Fitting a nanobody to a YhbY family protein from Bacillota, mutant by mutant

Our target was a YhbY family putative RNA-binding protein from Bacillota, and the chain shown may be one domain of it.

Target sequence: MLTNKQKKYLRSEAHSLNPIFQIGKDGTSTKQINSINDALKVKELIKVKLLGTCPQSINEVSIDICSKTRAEVVHIIGHTIILYKQSEKRIYKLP

The site combined a helical face, running from Lys31 to Lys43 of the target, with strand residues Phe21, Gln22 and Lys49 and loops carrying Asn18, Pro19, Ile20, Glu88 and Lys89. It offered greasy patches at Ile20, Phe21, Ala39 and Val42, set among many lysines and a few acids.

The binder was a nanobody, numbered here straight along its chain.

Starting nanobody: QVQLVESGGGLVQAGGSLRLSCAASGFTSSKAFYWWYRQAPGKEREWVAAIYLLFDDTWYADSVKGRFTISRDNAKNTVYLQMNSLKPEDTAVYYCNVAVEPRSGSWSEYWGQGTQVTVSA

This is the structural model for those sequences.
């Protein structure tokens, strides 16, 4: 579980990232969740954007992704969720 | 040894089209993410589009949605970026970035050298 200090660090690191996933009309399907999980193994820190067509709330999407991928929410701002999961690459050095 | 070769860039008038190619060699895996990025002079590199080959999922930046289409040809181990309705602000060096999971279970990431796209008014 990330500490508040670790979340602040990761949020700062995430400012320059672009969302590379968009959750649309199909919501958090099994295929979408698996794609997100694989991307976390590569990048560790990603942004996911909810489109207006998404039938789930941002909290429902966050819960579904985190429960199934074991990622942690760093921050939610507007329609974007910032997710973190440590990988074998150890790309980010958590304080 | 993984190699990525981008091609298909060039000079085109606004409203025109180009198709970029990212030809990969040295791996064969459906567990591969391809990203297209671009970088204009004096600007930070920005993400454009992505495809995950395992599920055939595609994603696009808002600035290119409806104009650009990412696709793949598995037989040629190549990913394409079809760019339609090009604008001068699309002018940039376009880079292909790939991440693959080899059979040993670790993901490896590779970058191409880039291909120049110039859109004249």

In the starting model, the nanobody's Phe33 lay against target Phe21, Asp38 and Ala39. Its Tyr52 and Phe55 covered the helix, its Trp107 sat over Asp38, Lys41 and Val42, and its Glu109 formed a salt bridge with Lys43. Every structure and every outcome in this talk was computed from models of the complex; nothing was measured at the bench. Each mutant was compared with the incumbent, the best design so far.

1. The first mutant carried Phe33Asn, Tyr52Leu and Trp107Gln; predicted classification: strongly affinity-reducing. The incumbent stayed. Phe33 had packed on target Phe21, Asp38 and Ala39, Tyr52 had packed on Ser35 and Asp38 with a hydrogen bond to Asp38, and Trp107 had covered Asp38, Lys41 and Val42. The model could not place the new side chains reliably. Three aromatic side chains were lost together, which probably cost much of the packing, but the mutant could not say which loss mattered most.

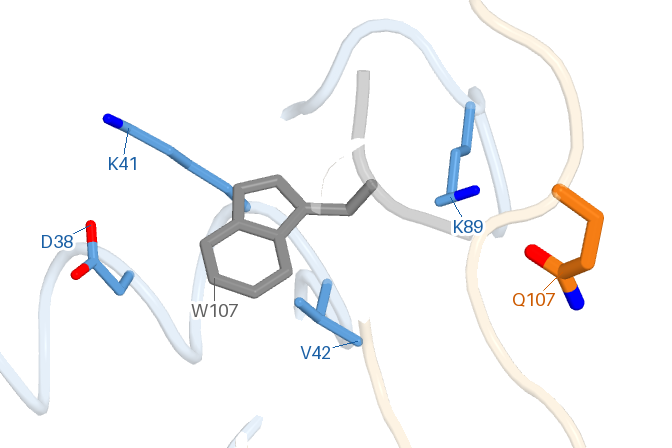
Close-up of Trp107Gln laid onto the earlier design's pose, with the old side chain gray, the new one orange, and target residues Asp38, Lys41, Val42 and Lys89 blue. These views use one predicted model apiece and draw its polar contacts as dashes; some don't hold up in repeat predictions, and the text doesn't count them.

2. The second mutant made one replacement, Asp57Glu, and its interaction was predicted to gain strength over the incumbent. It became the new incumbent. Asp57, in CDR2, had made a hydrogen bond to target Ser35, and Glu57 kept it. Elsewhere, the nanobody's Glu109 added a salt bridge with target Lys89, while Trp107 lost a backbone hydrogen bond to that same lysine. The longer acid may simply have suited this lysine-rich surface.

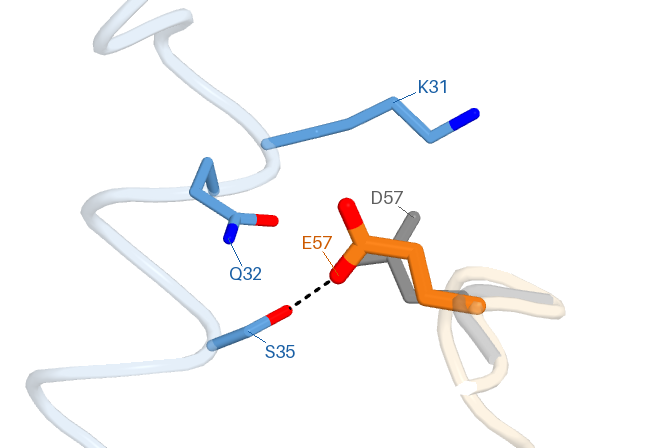
Close-up of Asp57Glu with target residues Lys31, Gln32 and Ser35.

3. Next came Asn97Tyr, Trp107Lys and Glu109Val together, a change predicted to hurt binding badly. The incumbent stayed. Asn97 had made a hydrogen bond to target Lys43, Trp107 had packed on Asp38, Lys41 and Val42, and Glu109 had bridged Lys43 and Lys89. None of the replacements settled into a dependable position. Putting a lysine in and taking an acid out, opposite target lysines, probably worked against the local charge, though the three effects could not be separated.

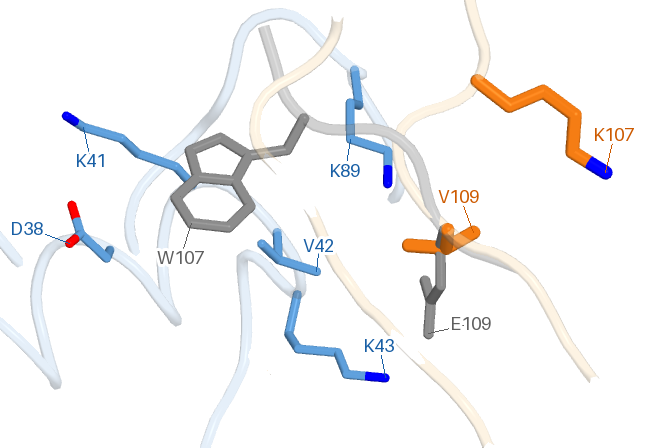
Close-up of Trp107Lys and Glu109Val laid onto the earlier design's pose, with target residues Asp38, Lys41, Val42, Lys43 and Lys89.

4. The Phe55Val variant was a drop, predicted to bind the target far worse. The incumbent stayed. Phe55, in CDR2, had packed on target Lys31 and Asn34; Val55 made only faint contact with Lys31 and Ser35. The salt bridge from the nanobody's Glu109 to Lys89 also disappeared. The likely reason was size: valine is smaller than phenylalanine and has no ring to cover the helix.

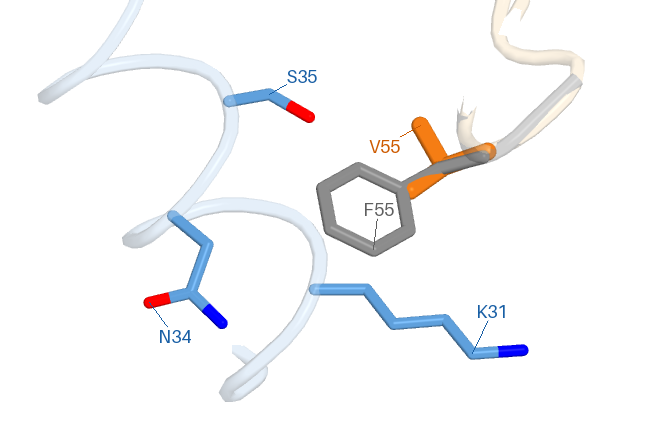
Close-up of Phe55Val with target residues Lys31, Asn34 and Ser35.

5. Then Trp35Tyr, Phe55His and Glu109Asn were made together; predicted classification: strongly affinity-reducing. The incumbent stayed. Trp35 had packed on target Ile20 and Lys43, Phe55 on Lys31 and Asn34, and Glu109 had held its salt bridges with Lys43 and Lys89. The model was unsure where the new side chains went. Asparagine carries no charge to pair with those lysines, which may have contributed, but the blame could not be divided among the three.

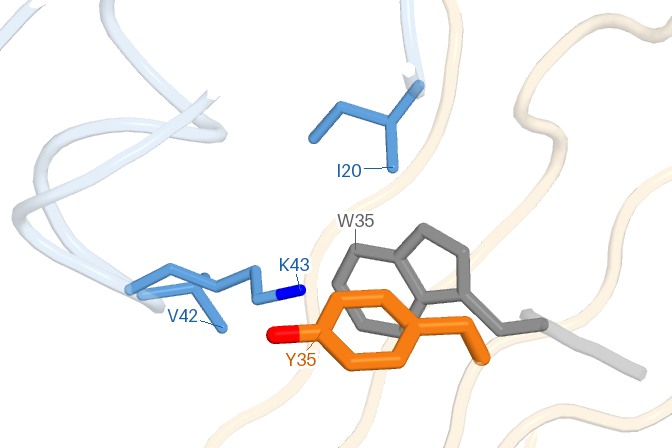
Close-up of Trp35Tyr with target residues Ile20, Val42 and Lys43.

6. With Phe55Tyr alone, the interaction was predicted to keep roughly the strength of the incumbent, which stayed in place. Tyr55 preserved the packing on target Lys31 and Asn34 and added a hydrogen bond to Asn34. Against that, Glu109 of the nanobody lost its salt bridge with Lys89. The gain and the loss may have offset each other.

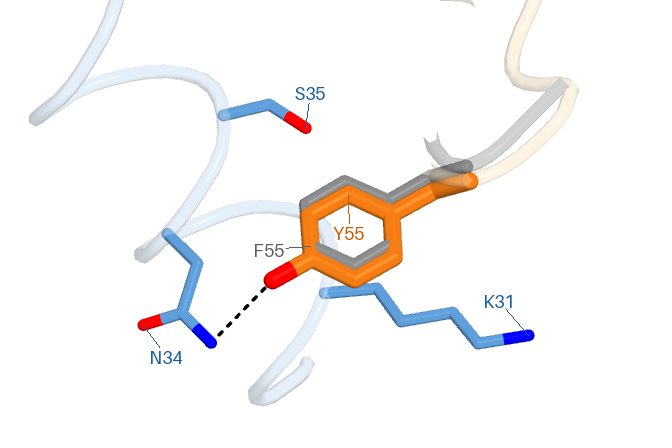
Close-up of Phe55Tyr with target residues Lys31, Asn34 and Ser35.

7. The Ala32Val change, in CDR1, was predicted to help binding, and the mutant became the new incumbent. Neither the old alanine nor the new valine made a steady contact with the target. Further away, the nanobody's Trp107 regained its backbone hydrogen bond to target Lys89, while Glu109 gave up its salt bridge there. The contacts did not explain the improvement.

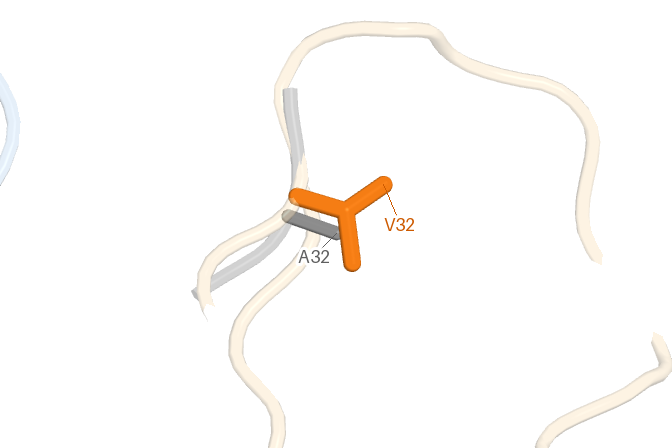
Close-up of Ala32Val, with no target residue close enough to be drawn.

8. The Lys31Asn variant, a replacement on the nanobody, was a drop, predicted to bind the target far worse. The incumbent stayed. The nanobody's Lys31 had only grazed target Asp38, and Asn31 had no steady contact at all. Trp47 also lost its packing on target Asn18. Losing a positive charge near an aspartate may have mattered, but so slight a contact hardly accounted for so large a fall.

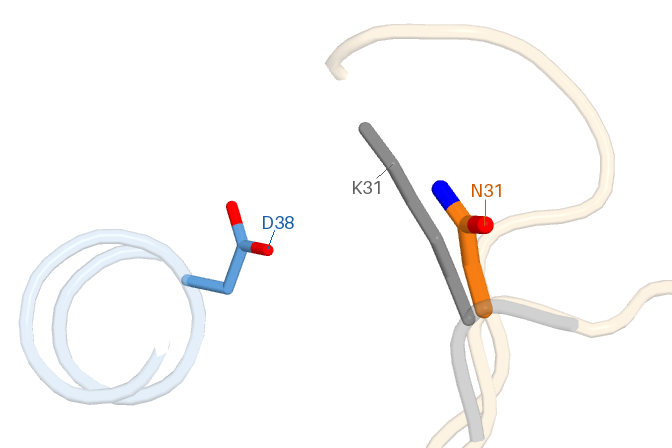
Close-up of the nanobody's Lys31Asn with target residue Asp38.

9. Mutant nine: Ala99Gly, in CDR3; predicted classification: affinity-enhancing. It became the new incumbent. Ala99 had packed on target Val42, and Gly99 scarcely met it. In return, the nanobody's Phe33 gained packing on Ser35, and its Tyr37 gained a hydrogen bond to Lys43. The smaller residue possibly let its neighbors settle closer to the target.

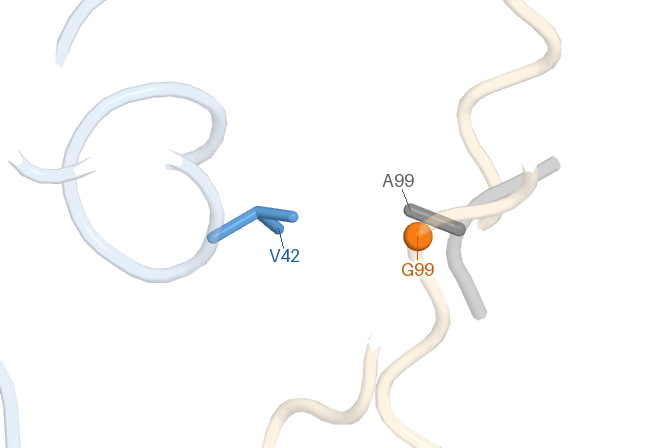
Close-up of Ala99Gly with target residue Val42.

10. With Phe33Leu, the interaction was predicted to lose a great deal of strength against the incumbent, which stayed. Phe33 had packed on target Phe21, Ser35, Asp38 and Ala39. Leu33 kept only Asp38 and Ala39. Leucine is greasy but has no aromatic ring, and that probably left target Phe21 poorly covered.

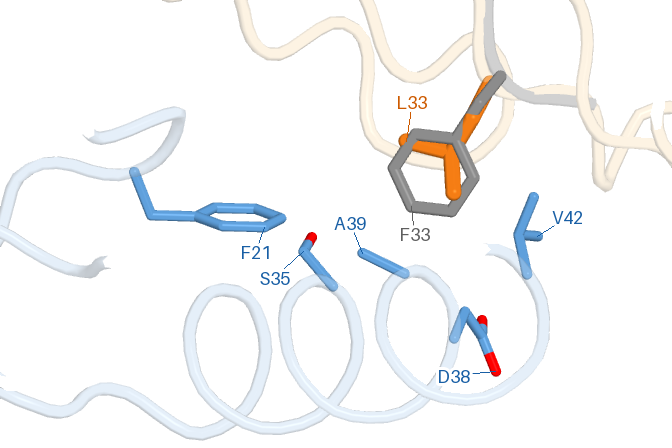
Close-up of Phe33Leu with target residues Phe21, Ser35, Asp38, Ala39 and Val42.

11. Phe55Tyr returned, now joined by Glu57Leu and Pro102Tyr, and the combined change was predicted to help binding. This mutant became the new incumbent. Tyr55 packed on target Lys31 and Asn34, with a hydrogen bond to Asn34. Leu57 kept its packing on Lys31 but gave up the hydrogen bond to Ser35, and Tyr102 lightly touched Glu88. Elsewhere, the nanobody's Trp59 gained packing and a hydrogen bond at Gln32, and Ser106 gained a hydrogen bond to Glu88. These added contacts were a plausible source of the gain, which belonged to the set rather than to any one replacement.

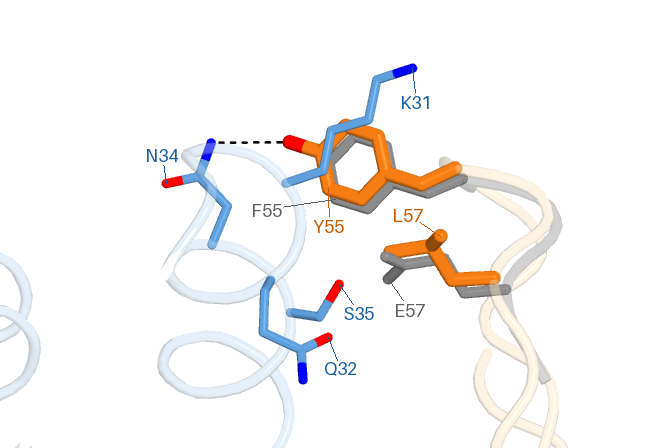
Close-up of Phe55Tyr and Glu57Leu with target residues Lys31, Gln32, Asn34 and Ser35.

12. The variant with Tyr55Phe, Trp59Tyr and Glu109Ser was a drop, predicted to bind the target worse. The incumbent stayed. Phe55 kept its packing but lost the hydrogen bond to target Asn34. Tyr59 held on to Phe21 and Gln32 but no longer packed on Ser35. Ser109 lost the salt bridge with Lys43 and most of the contact with Val42. The missing charge pair was a reasonable suspect, though not an isolated one.

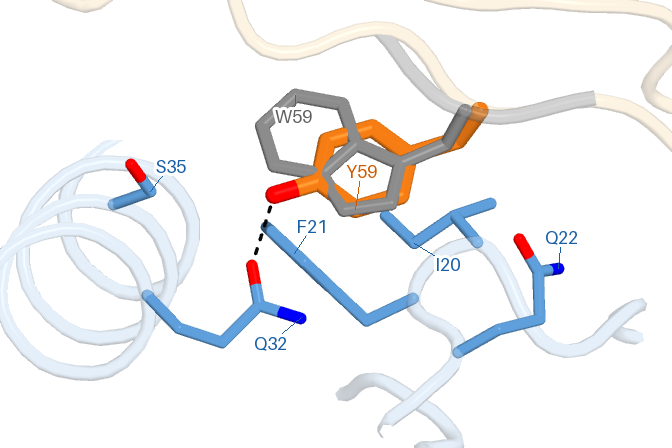
Close-up of Trp59Tyr with target residues Ile20, Phe21, Gln22, Gln32 and Ser35.

13. Phe33Leu was tried again on the newer background; predicted classification: affinity-reducing. The incumbent stayed. As before, Leu33 kept target Asp38 and Ala39 and lost Phe21 and Ser35. The nanobody's Trp35 picked up packing on Ile20 and Ala39, while Trp47 lost Asn18. The new packing evidently did not make up for the missing ring.

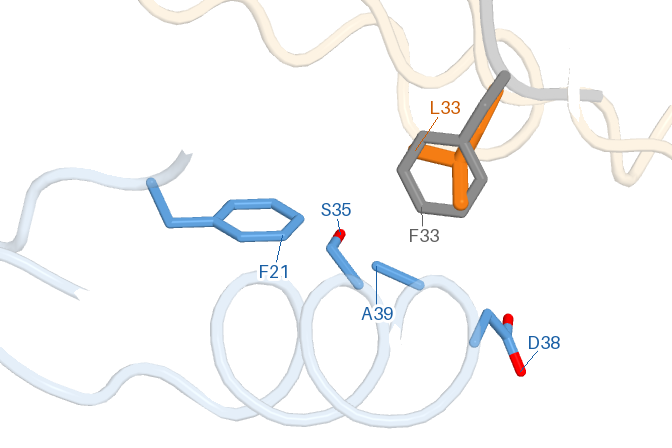
Close-up of Phe33Leu on the newer background, with target residues Phe21, Ser35, Asp38 and Ala39.

14. With Trp107Glu, the interaction was predicted to lose much of its strength against the incumbent, which stayed. Trp107 had packed on target Asp38, Lys41 and Val42; Glu107 kept only Lys41 and sat close to the like-charged Glu88. Ser106 of the nanobody also lost its hydrogen bond to Glu88. Lost aromatic surface and repulsion between acids probably both played a part.

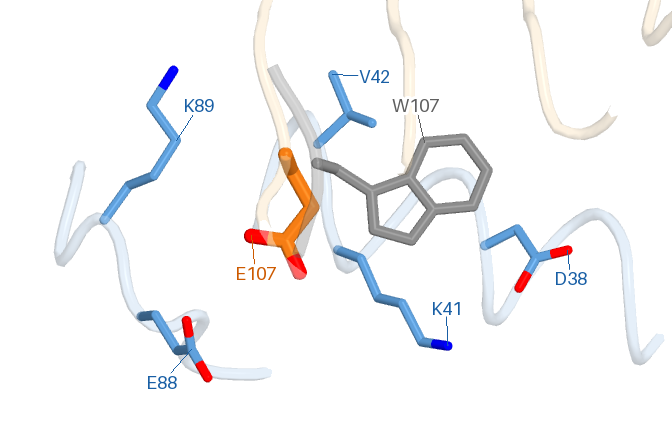
Close-up of Trp107Glu with target residues Asp38, Lys41, Val42, Glu88 and Lys89.

15. The Tyr55Phe change, now made alone, was predicted to be about neutral for binding, and the incumbent stayed. Phe55 kept the packing on target Lys31 and Asn34 and lost only the hydrogen bond to Asn34. The ring appeared to matter more here than the hydroxyl.

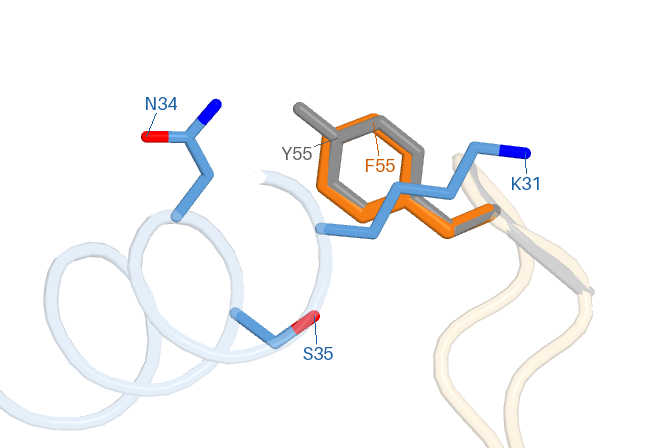
Close-up of Tyr55Phe with target residues Lys31, Asn34 and Ser35.

16. The Tyr52Lys variant was a drop, predicted to bind the target far worse. The incumbent stayed. Tyr52 had packed on target Ser35 and Asp38, with a hydrogen bond to Asp38. Lys52 formed a salt bridge with Asp38 but no longer packed on it, and the nanobody's Tyr55 lost its contacts with Asn34. The new charge pair apparently did not repay the lost aromatic packing.

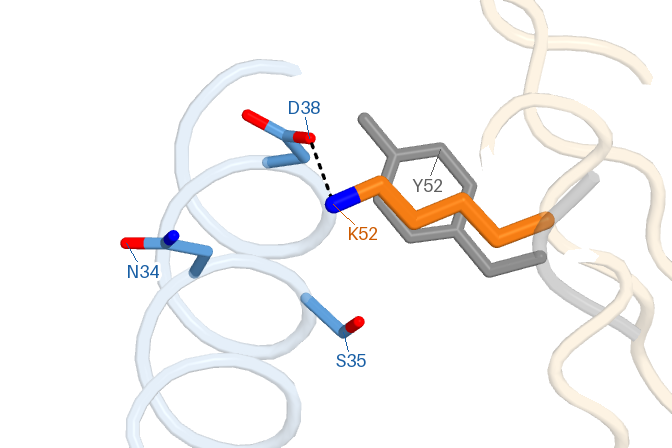
Close-up of Tyr52Lys with target residues Asn34, Ser35 and Asp38.

The overall best was therefore the mutant that brought in Tyr55, Leu57 and Tyr102, on top of Val32 and Gly99. It was predicted to bind far better than the starting nanobody.

Final nanobody: QVQLVESGGGLVQAGGSLRLSCAASGFTSSKVFYWWYRQAPGKEREWVAAIYLLYDLTWYADSVKGRFTISRDNAKNTVYLQMNSLKPEDTAVYYCNVGVEYRSGSWSEYWGQGTQVTVSA

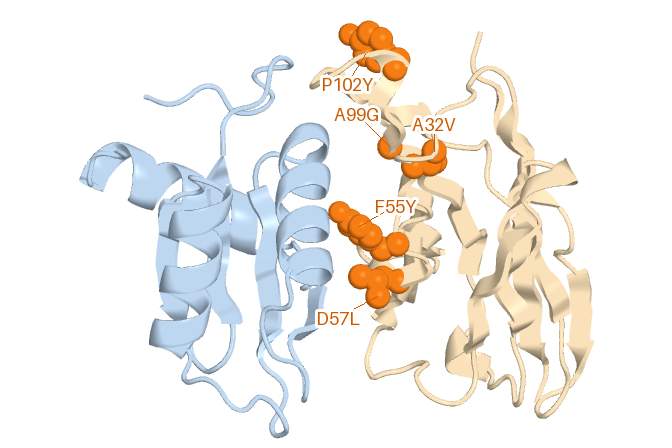
The whole final complex, with the target pale blue, the binder pale orange, and the side chains that differ from the start shown as orange spheres.

So what did this target want from a binder? The predictions favored aromatic side chains along the helix. Position 33 favored phenylalanine over leucine on two backgrounds, and position 52 favored tyrosine over lysine. Position 55 accepted phenylalanine or tyrosine about equally, but not valine. Position 107 favored tryptophan, and an acid there was best avoided, with target Glu88 nearby.

Opposite target Lys43, the predictions leaned toward keeping Glu109. Every mutant that removed it fared worse, but always alongside other replacements, so that lesson stayed tentative. So did the case for Trp59, and for Leu57 and Tyr102, which arrived together with Tyr55. Glycine at position 99 and valine at position 32 were each favored on their own, the valine without a visible reason. The nanobody's Lys31 was also worth keeping, although its contacts did not show why.